User: A phenylalanine on a helix marks this site on the DUF306 domain-containing protein from Corynebacterium. How does my antibody Fv meet it?

Target: MRTPVRGTGVVTVLVTSALLLTACGDDDRAPADVTDIRWQVTAVGDASFAAAAQARTWLALGANSFTGSSGCVQFTGTLDWSGSGDSATVTFSDIATRTDGSCIPGDEFNAGQITDLLDDGPLRWTYNDANTLRHLRLWVDGDPSNGISFAG

Starting Fv: VH: EVQLVQSGAEVKKPGESLKISCKGSGYNFAYSNVGWVRQMPGKGLEWMGVIFVRISFIRYSPSFQGQVTISADKSISTAYLQWSSLKASDTAMYYCARLPVGANLGEGSYENLVWGKGTTVTVSS VL: QSVLTQPPSASGTPGQRVTISCSGSSSNIEDNAVYWYQQLPGTAPKLFIYRDDKRPSGVPDRFSGSKSGTSASLAISGLRSEDEADYYCAAWDEDDVRTVFGTGTKVTVL

Predicted starting complex, target first:
Amino acid sequence: MRTPVRGTGVVTVLVTSALLLTACGDDDRAPADVTDIRWQVTAVGDASFAAAAQARTWLALGANSFTGSSGCVQFTGTLDWSGSGDSATVTFSDIATRTDGSCIPGDEFNAGQITDLLDDGPLRWTYNDANTLRHLRLWVDGDPSNGISFAG
Amino acid sequence: EVQLVQSGAEVKKPGESLKISCKGSGYNFAYSNVGWVRQMPGKGLEWMGVIFVRISFIRYSPSFQGQVTISADKSISTAYLQWSSLKASDTAMYYCARLPVGANLGEGSYENLVWGKGTTVTVSS
Amino acid sequence: QSVLTQPPSASGTPGQRVTISCSGSSSNIEDNAVYWYQQLPGTAPKLFIYRDDKRPSGVPDRFSGSKSGTSASLAISGLRSEDEADYYCAAWDEDDVRTVFGTGTKVTVL
Repeated sequence: MRTPVRGTGVVTVLVTSALLLTACGDDDRAPADVTDIRWQVTAVGDASFAAAAQARTWLALGANSFTGSSGCVQFTGTLDWSGSGDSATVTFSDIATRTDGSCIPGDEFNAGQITDLLDDGPLRWTYNDANTLRHLRLWVDGDPSNGISFAG
Repeated sequence: EVQLVQSGAEVKKPGESLKISCKGSGYNFAYSNVGWVRQMPGKGLEWMGVIFVRISFIRYSPSFQGQVTISADKSISTAYLQWSSLKASDTAMYYCARLPVGANLGEGSYENLVWGKGTTVTVSS
Repeated sequence: QSVLTQPPSASGTPGQRVTISCSGSSSNIEDNAVYWYQQLPGTAPKLFIYRDDKRPSGVPDRFSGSKSGTSASLAISGLRSEDEADYYCAAWDEDDVRTVFGTGTKVTVL
């Protein structure tokens, strides 16, 4: 179905839609199924997160950048999507953290776990959609036990 | 086989320094944690602290903060517990252990949850 | 201070059932897995129950664990003389980034 156009104020957005069409065709495009979703962290390495930790810990992956949080710790940085299909990778760089508000010790511990994994070079990733939940896993290329798991 | 091998018994005088060791084998030491537990004669288990080796994250019990130093050397798969100045009240059994973390320790493999045999430390004048 | 509360002692005659309670909080027992250790005199603790109610290989099936809310329980059915030991519960506390041990329960076989 086409975009429903009702009322006023939508005309300016139409110009930006045309610009998006000119960007199509690159093999290294950010995967639509995993971008612009708030991914809650469910595990890092061998440590699975309890519900309270999952509620405080998330990443949002964009085309060229990411943001996220581990409670009081906020993440920002750059990412680069490469390859396609089952061999696709994502590389995180320029990872920065800042503390905002009051921390519990778990916030900083989980932040350290996450940022250390993300900074380990190209990460392989898989996505699946089962039982009305979306699942994403990223892992260090060549070290499949060293990964991070999400629900979205 | 996953193991933690602790250094031998120590007999010391008050004021002396001491560094005891805990060597891990049969697993990837760098991706693991090492907890330290004190047991005074006839008493229960007291958690002293933990090191998460991969990220060099160290957490101490408030009772032990500033009293001991926990460290690790990845190159020889060894964790350490260290006193700069021992007291007679430090006389105890000291265990290192891979203690469970989080809601589930990975796939829940219990075979990785091991304890060292302990190091007896006796501090007397 | 962060400890899990256990009764200091429990006793029974051979063949009886003994239960040991372990009381904690939402940040440890309720939200995280509970573990039980047996400690025989002069030895390191040995894992008897993991992830609330599971037994490692080699632990007799007369040992069972359970959890409800912020409390956990270890049960020993068919009590035997070799069960005389100290028993400790333990759980991770995610807020404090630590393991919390129980105060310990001495089980005596009469």

Expert: Every structure and outcome here is computed, with no antibody made or tested. Numbering is sequential along each chain.

Target Phe109 is surrounded by heavy-chain Phe52, Ile55 and Phe57 and light-chain Val97. Heavy-chain Arg54 pairs with target Asp116, while CDR-H3 meets the strand around target Ser48.

User: Heavy-chain Tyr31 hydrogen-bonds to target Asp143, while heavy-chain Val101 and Leu105 graze target Ala47 and Asp46, respectively. What do Tyr31→Arg, Val101→Thr and Leu105→Thr do?

Expert: They bring a large predicted gain and become the baseline. Arg31 forms a salt bridge with target Asp143, and neither threonine makes steady contact. Charge pairing plausibly helps, though no change is isolated.

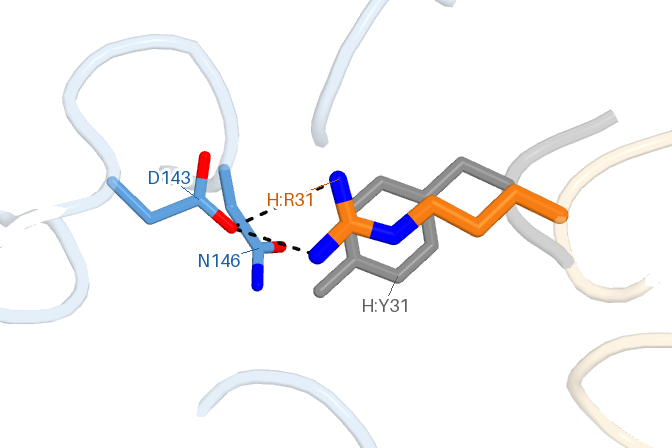
Heavy-chain Tyr31→Arg beside target Asp143 and Asn146, with the old side chain gray, the new orange and the target blue. Each close-up shows one of several predicted models, with close polar atoms joined by dashes; the text counts only contacts that most of the models share.

User: What about heavy-chain Gly102→Leu and Gly106→Ser with light-chain Val97→Asn? The glycines brush target Ser48 and Asp46; the valine rests against target Pro105 and Phe109.

Expert: The predicted loss is large, so the baseline stays. No reliable pose emerges. Polar asparagine may suit that hydrophobic patch poorly, or CDR-H3 may need its flexible glycines.

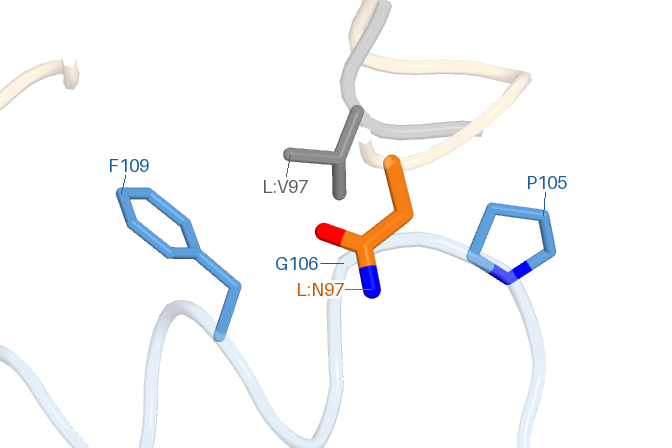
Light-chain Val97→Asn with target Pro105, Gly106 and Phe109.

User: And heavy-chain Arg31→Gly and Asn104→His with light-chain Ser26→Arg? Arg31 holds its salt bridge, Asn104 skims target Asp46 through Ser48, and Ser26 has no steady partner.

Expert: A large predicted loss, with the antibody's placement uncertain. Glycine cannot bridge to target Asp143, which may contribute.

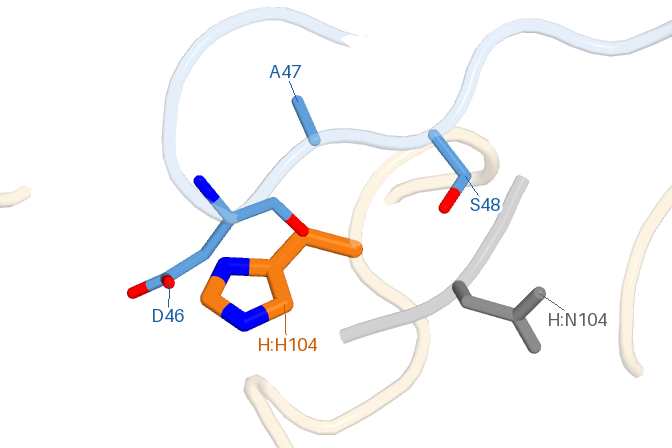
Heavy-chain Asn104→His, overlaid on the baseline pose, with target Asp46, Ala47 and Ser48.

User: Suppose heavy-chain Arg31→Tyr and Gly102→Asp join light-chain Asp31→Ser? The first two sit by target Asp143 and Ser48; the third grazes target Ala50 and Ala52.

Expert: This variant shows a large predicted loss and no dependable pose. Tyrosine gives up the charge pair, and the new aspartate might be repelled by target Asp46.

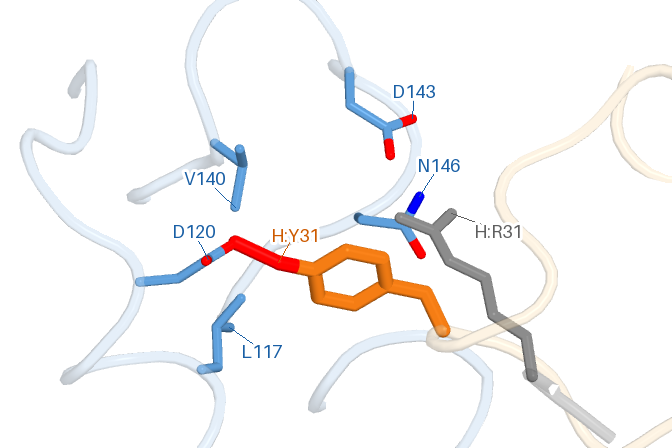
Heavy-chain Arg31→Tyr near target Asp120, Asp143 and Asn146.

User: How about heavy-chain Asn104→His, by the target strand, with light-chain Asp96→Leu, where the aspartate brushes target Pro105?

Expert: The pair gives a large predicted loss. His104 keeps the light strand contacts, but Leu96 has no steady partner, and the pose shifts, shedding packing against target Ala50, Ile104 and Pro105. Asp96 may help position CDR-L3.

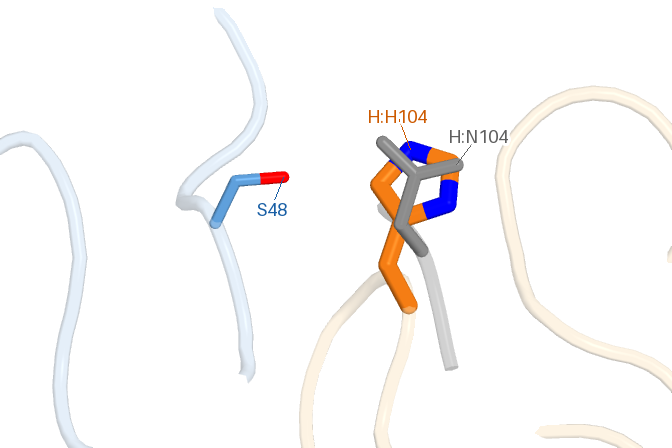
Heavy-chain Asn104→His beside target Ser48.

User: What if heavy-chain Asn104→His comes with heavy-chain Ala103→Pro and light-chain Trp92→Phe? Ala103 bonds backbone to backbone with target Ser48 and touches target Ala50; Trp92 grazes target Phe109.

Expert: A predicted gain makes this the baseline. Pro103 lies along target Ser48, Phe49 and Ala50, His104 just reaches target Ser48, and Phe92 makes no steady contact. Proline's ring may stiffen the loop and broaden its packing, though the changes share the credit.

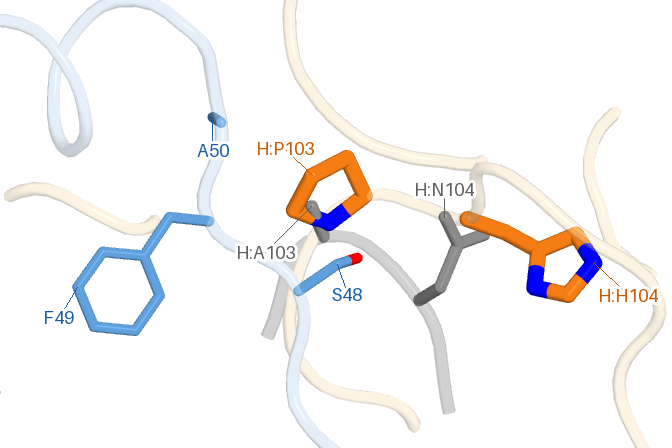
Heavy-chain Ala103→Pro and Asn104→His with target Ser48, Phe49 and Ala50.

User: Consider heavy-chain Asn33→Ser and Glu111→Lys with light-chain Asp96→Leu. Only Asp96 touches the target, lightly, at Pro105.

Expert: A large loss is predicted, without a trustworthy pose. Removing Asp96 is again a suspect, but the charge reversal could also disturb CDR-H3.

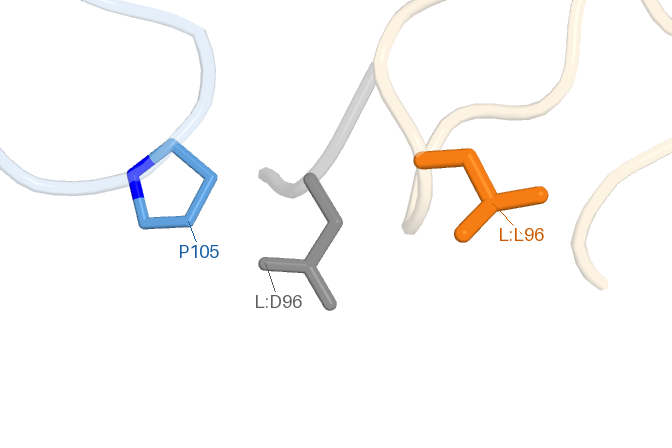
Light-chain Asp96→Leu beside target Pro105.

User: And heavy-chain Asn33→Ser with light-chain Asn28→Leu? Neither asparagine steadily contacts the target.

Expert: Predicted binding is essentially unchanged, and the baseline stays. Neither replacement engages the target, although some polar contacts rearrange elsewhere.

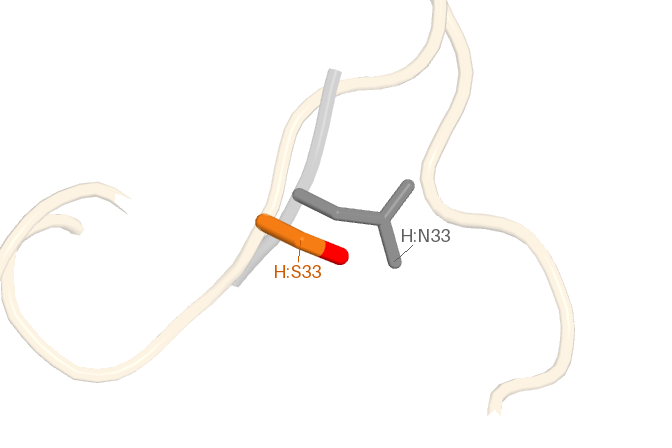
Heavy-chain Asn33→Ser, with no target residue near enough to draw.

User: What of heavy-chain Gly108→Asn with light-chain Asn32→Gly and Asp96→Leu? Their only contact is Asp96 brushing target Pro105.

Expert: They produce a large predicted loss and no convincing pose. Every variant carrying Asp96→Leu so far fares badly, suggesting a structural role that its faint contact does not explain.

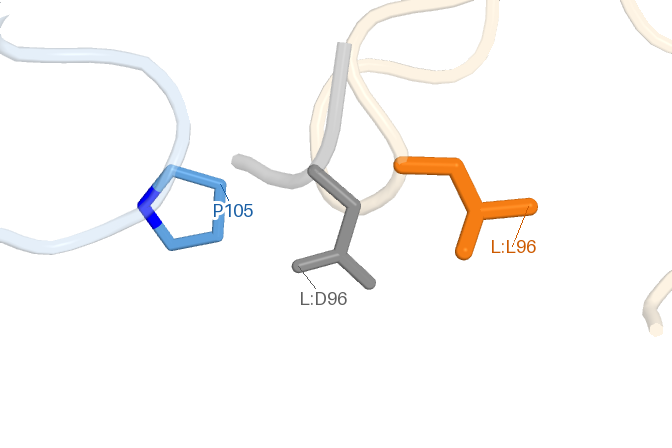
Light-chain Asp96→Leu near target Pro105.

User: How do heavy-chain Val53→Pro and light-chain Asn28→Leu fare? Both original residues lack steady target contacts.

Expert: They yield a predicted gain and are carried forward. Neither engages the target, but heavy-chain Asn33 now hydrogen-bonds to target Asp46, and heavy-chain Thr101 to the backbone of target Asp46 and Ser48. Since Leu28 also appears in the neutral variant, Pro53 is the likelier cause, perhaps by reshaping neighboring loops.

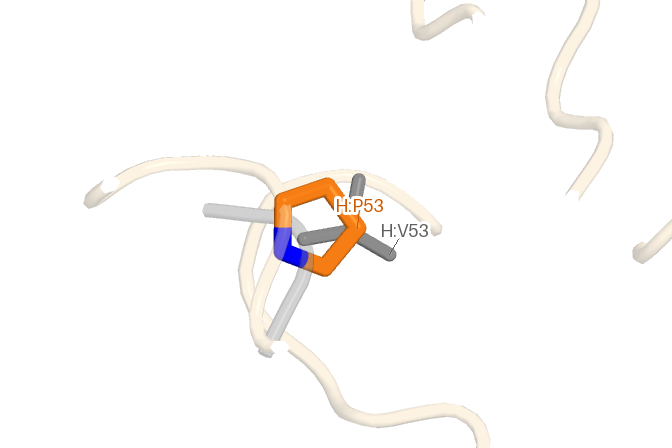
Heavy-chain Val53→Pro, with no target residue within drawing range.

User: Heavy-chain Arg59 leans on target Pro105, and heavy-chain Pro103 on target Ser48 through Ala50. What follows from Arg59→Thr and Pro103→Leu?

Expert: A predicted loss. Thr59 lets go of target Pro105. Leu103 bonds to the backbone of target Ser48 but leaves target Ala50, and the hydrogen bonds to target Asp46 disappear. Shorter reach or a looser loop could be responsible.

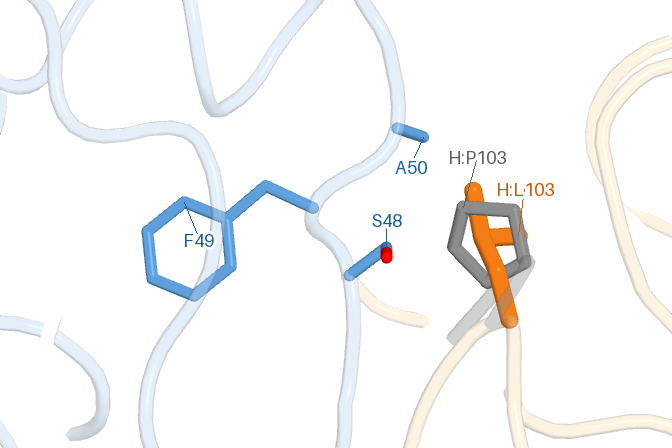
Heavy-chain Pro103→Leu with target Ser48, Phe49 and Ala50.

User: Take heavy-chain Thr101→Leu and Gly102→Phe with light-chain Glu30→Asp. Thr101 bonds to target Asp46 and Ser48, Gly102 skims that serine, and Glu30 has no steady partner.

Expert: The result is a predicted loss. Phe102 reaches target Ala47 and Phe109, but Leu101 and Asp30 make no steady contact. The added hydrophobic packing apparently cannot replace the lost hydrogen bonds.

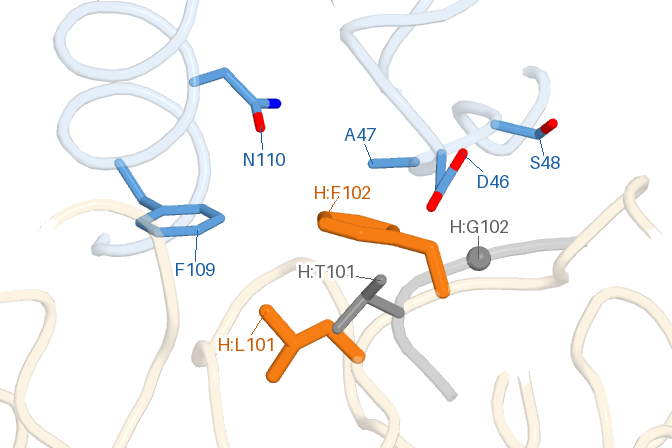
Heavy-chain Gly102→Phe and Thr101→Leu near target Asp46, Ala47, Ser48 and Phe109.

User: What about heavy-chain Phe57→Val with light-chain Asn32→Ile and Glu94→Met? Phe57 covers target Glu108 and Phe109, Asn32 grazes target Ala50, and Glu94 hydrogen-bonds to the backbone of target Ala50 and Ala53.

Expert: Here the predicted loss is large. Val57 keeps only target Phe109, Ile32 remains peripheral, and Met94 touches target Phe49 and Ala53 without those hydrogen bonds. Both the missing ring and the missing carboxylate may matter.

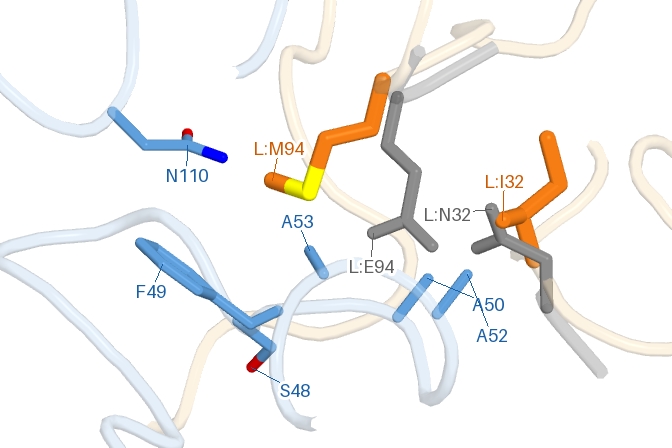
Light-chain Glu94→Met and Asn32→Ile near target Phe49, Ala50 and Ala53.

User: And heavy-chain Ser32→Thr, Arg59→Ser and Thr101→Asp? Ser32 brushes target Asp46, Arg59 meets target Pro105, and Thr101 holds the target strand.

Expert: That is a large predicted loss. Thr32 and Ser59 lack steady contacts, and Asp101 merely grazes target Ala47. As with leucine there, the strand hydrogen bonds vanish, and repulsion from target Asp46 may add to the cost.

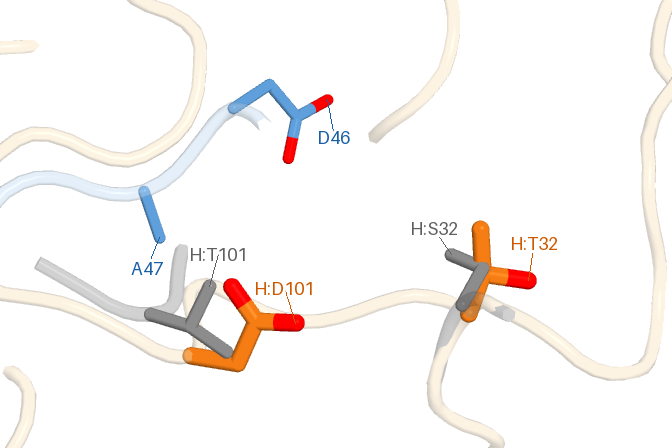
Heavy-chain Thr101→Asp and Ser32→Thr with target Asp46 and Ala47.

User: Which design comes out best?

Expert: The variant that adds heavy-chain Pro53 and light-chain Leu28, a large predicted gain over the start, with a confidently modelled interface. It retains heavy-chain Arg31, Thr101, Pro103, His104 and Thr105 and light-chain Phe92.

Best Fv: VH: EVQLVQSGAEVKKPGESLKISCKGSGYNFARSNVGWVRQMPGKGLEWMGVIFPRISFIRYSPSFQGQVTISADKSISTAYLQWSSLKASDTAMYYCARLPTGPHTGEGSYENLVWGKGTTVTVSS VL: QSVLTQPPSASGTPGQRVTISCSGSSSLIEDNAVYWYQQLPGTAPKLFIYRDDKRPSGVPDRFSGSKSGTSASLAISGLRSEDEADYYCAAFDEDDVRTVFGTGTKVTVL

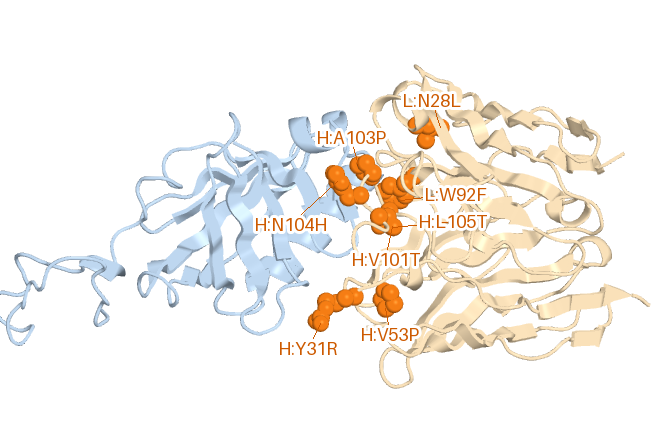
The whole complex, with the target pale blue, the antibody pale orange and side chains differing from the start as orange spheres.

User: So what does this target want?

Expert: The predictions favor aromatic and aliphatic side chains around target Phe109: heavy-chain Phe52, Ile55 and Phe57 and light-chain Val97. Beside them, they favor positive charges, with heavy-chain Arg31 facing target Asp143 and heavy-chain Arg54 facing target Asp116 and Asp120.

The stretch from target Asp46 to Ala53 suits hydrogen-bonding partners, namely heavy-chain Asn33 and Thr101 and light-chain Glu94, plus a compact proline at heavy-chain position 103. Light-chain Asp95 pairs with target Arg56, and the long heavy-chain Arg59 reaches target Pro105.

Although the evidence comes from combined changes, the predictions argue against replacing heavy-chain Gly102, putting leucine or aspartate at heavy-chain position 101, shortening heavy-chain Arg31, Phe57 or Arg59, making light-chain Val97 polar, or making light-chain Glu94 or Asp96 hydrophobic.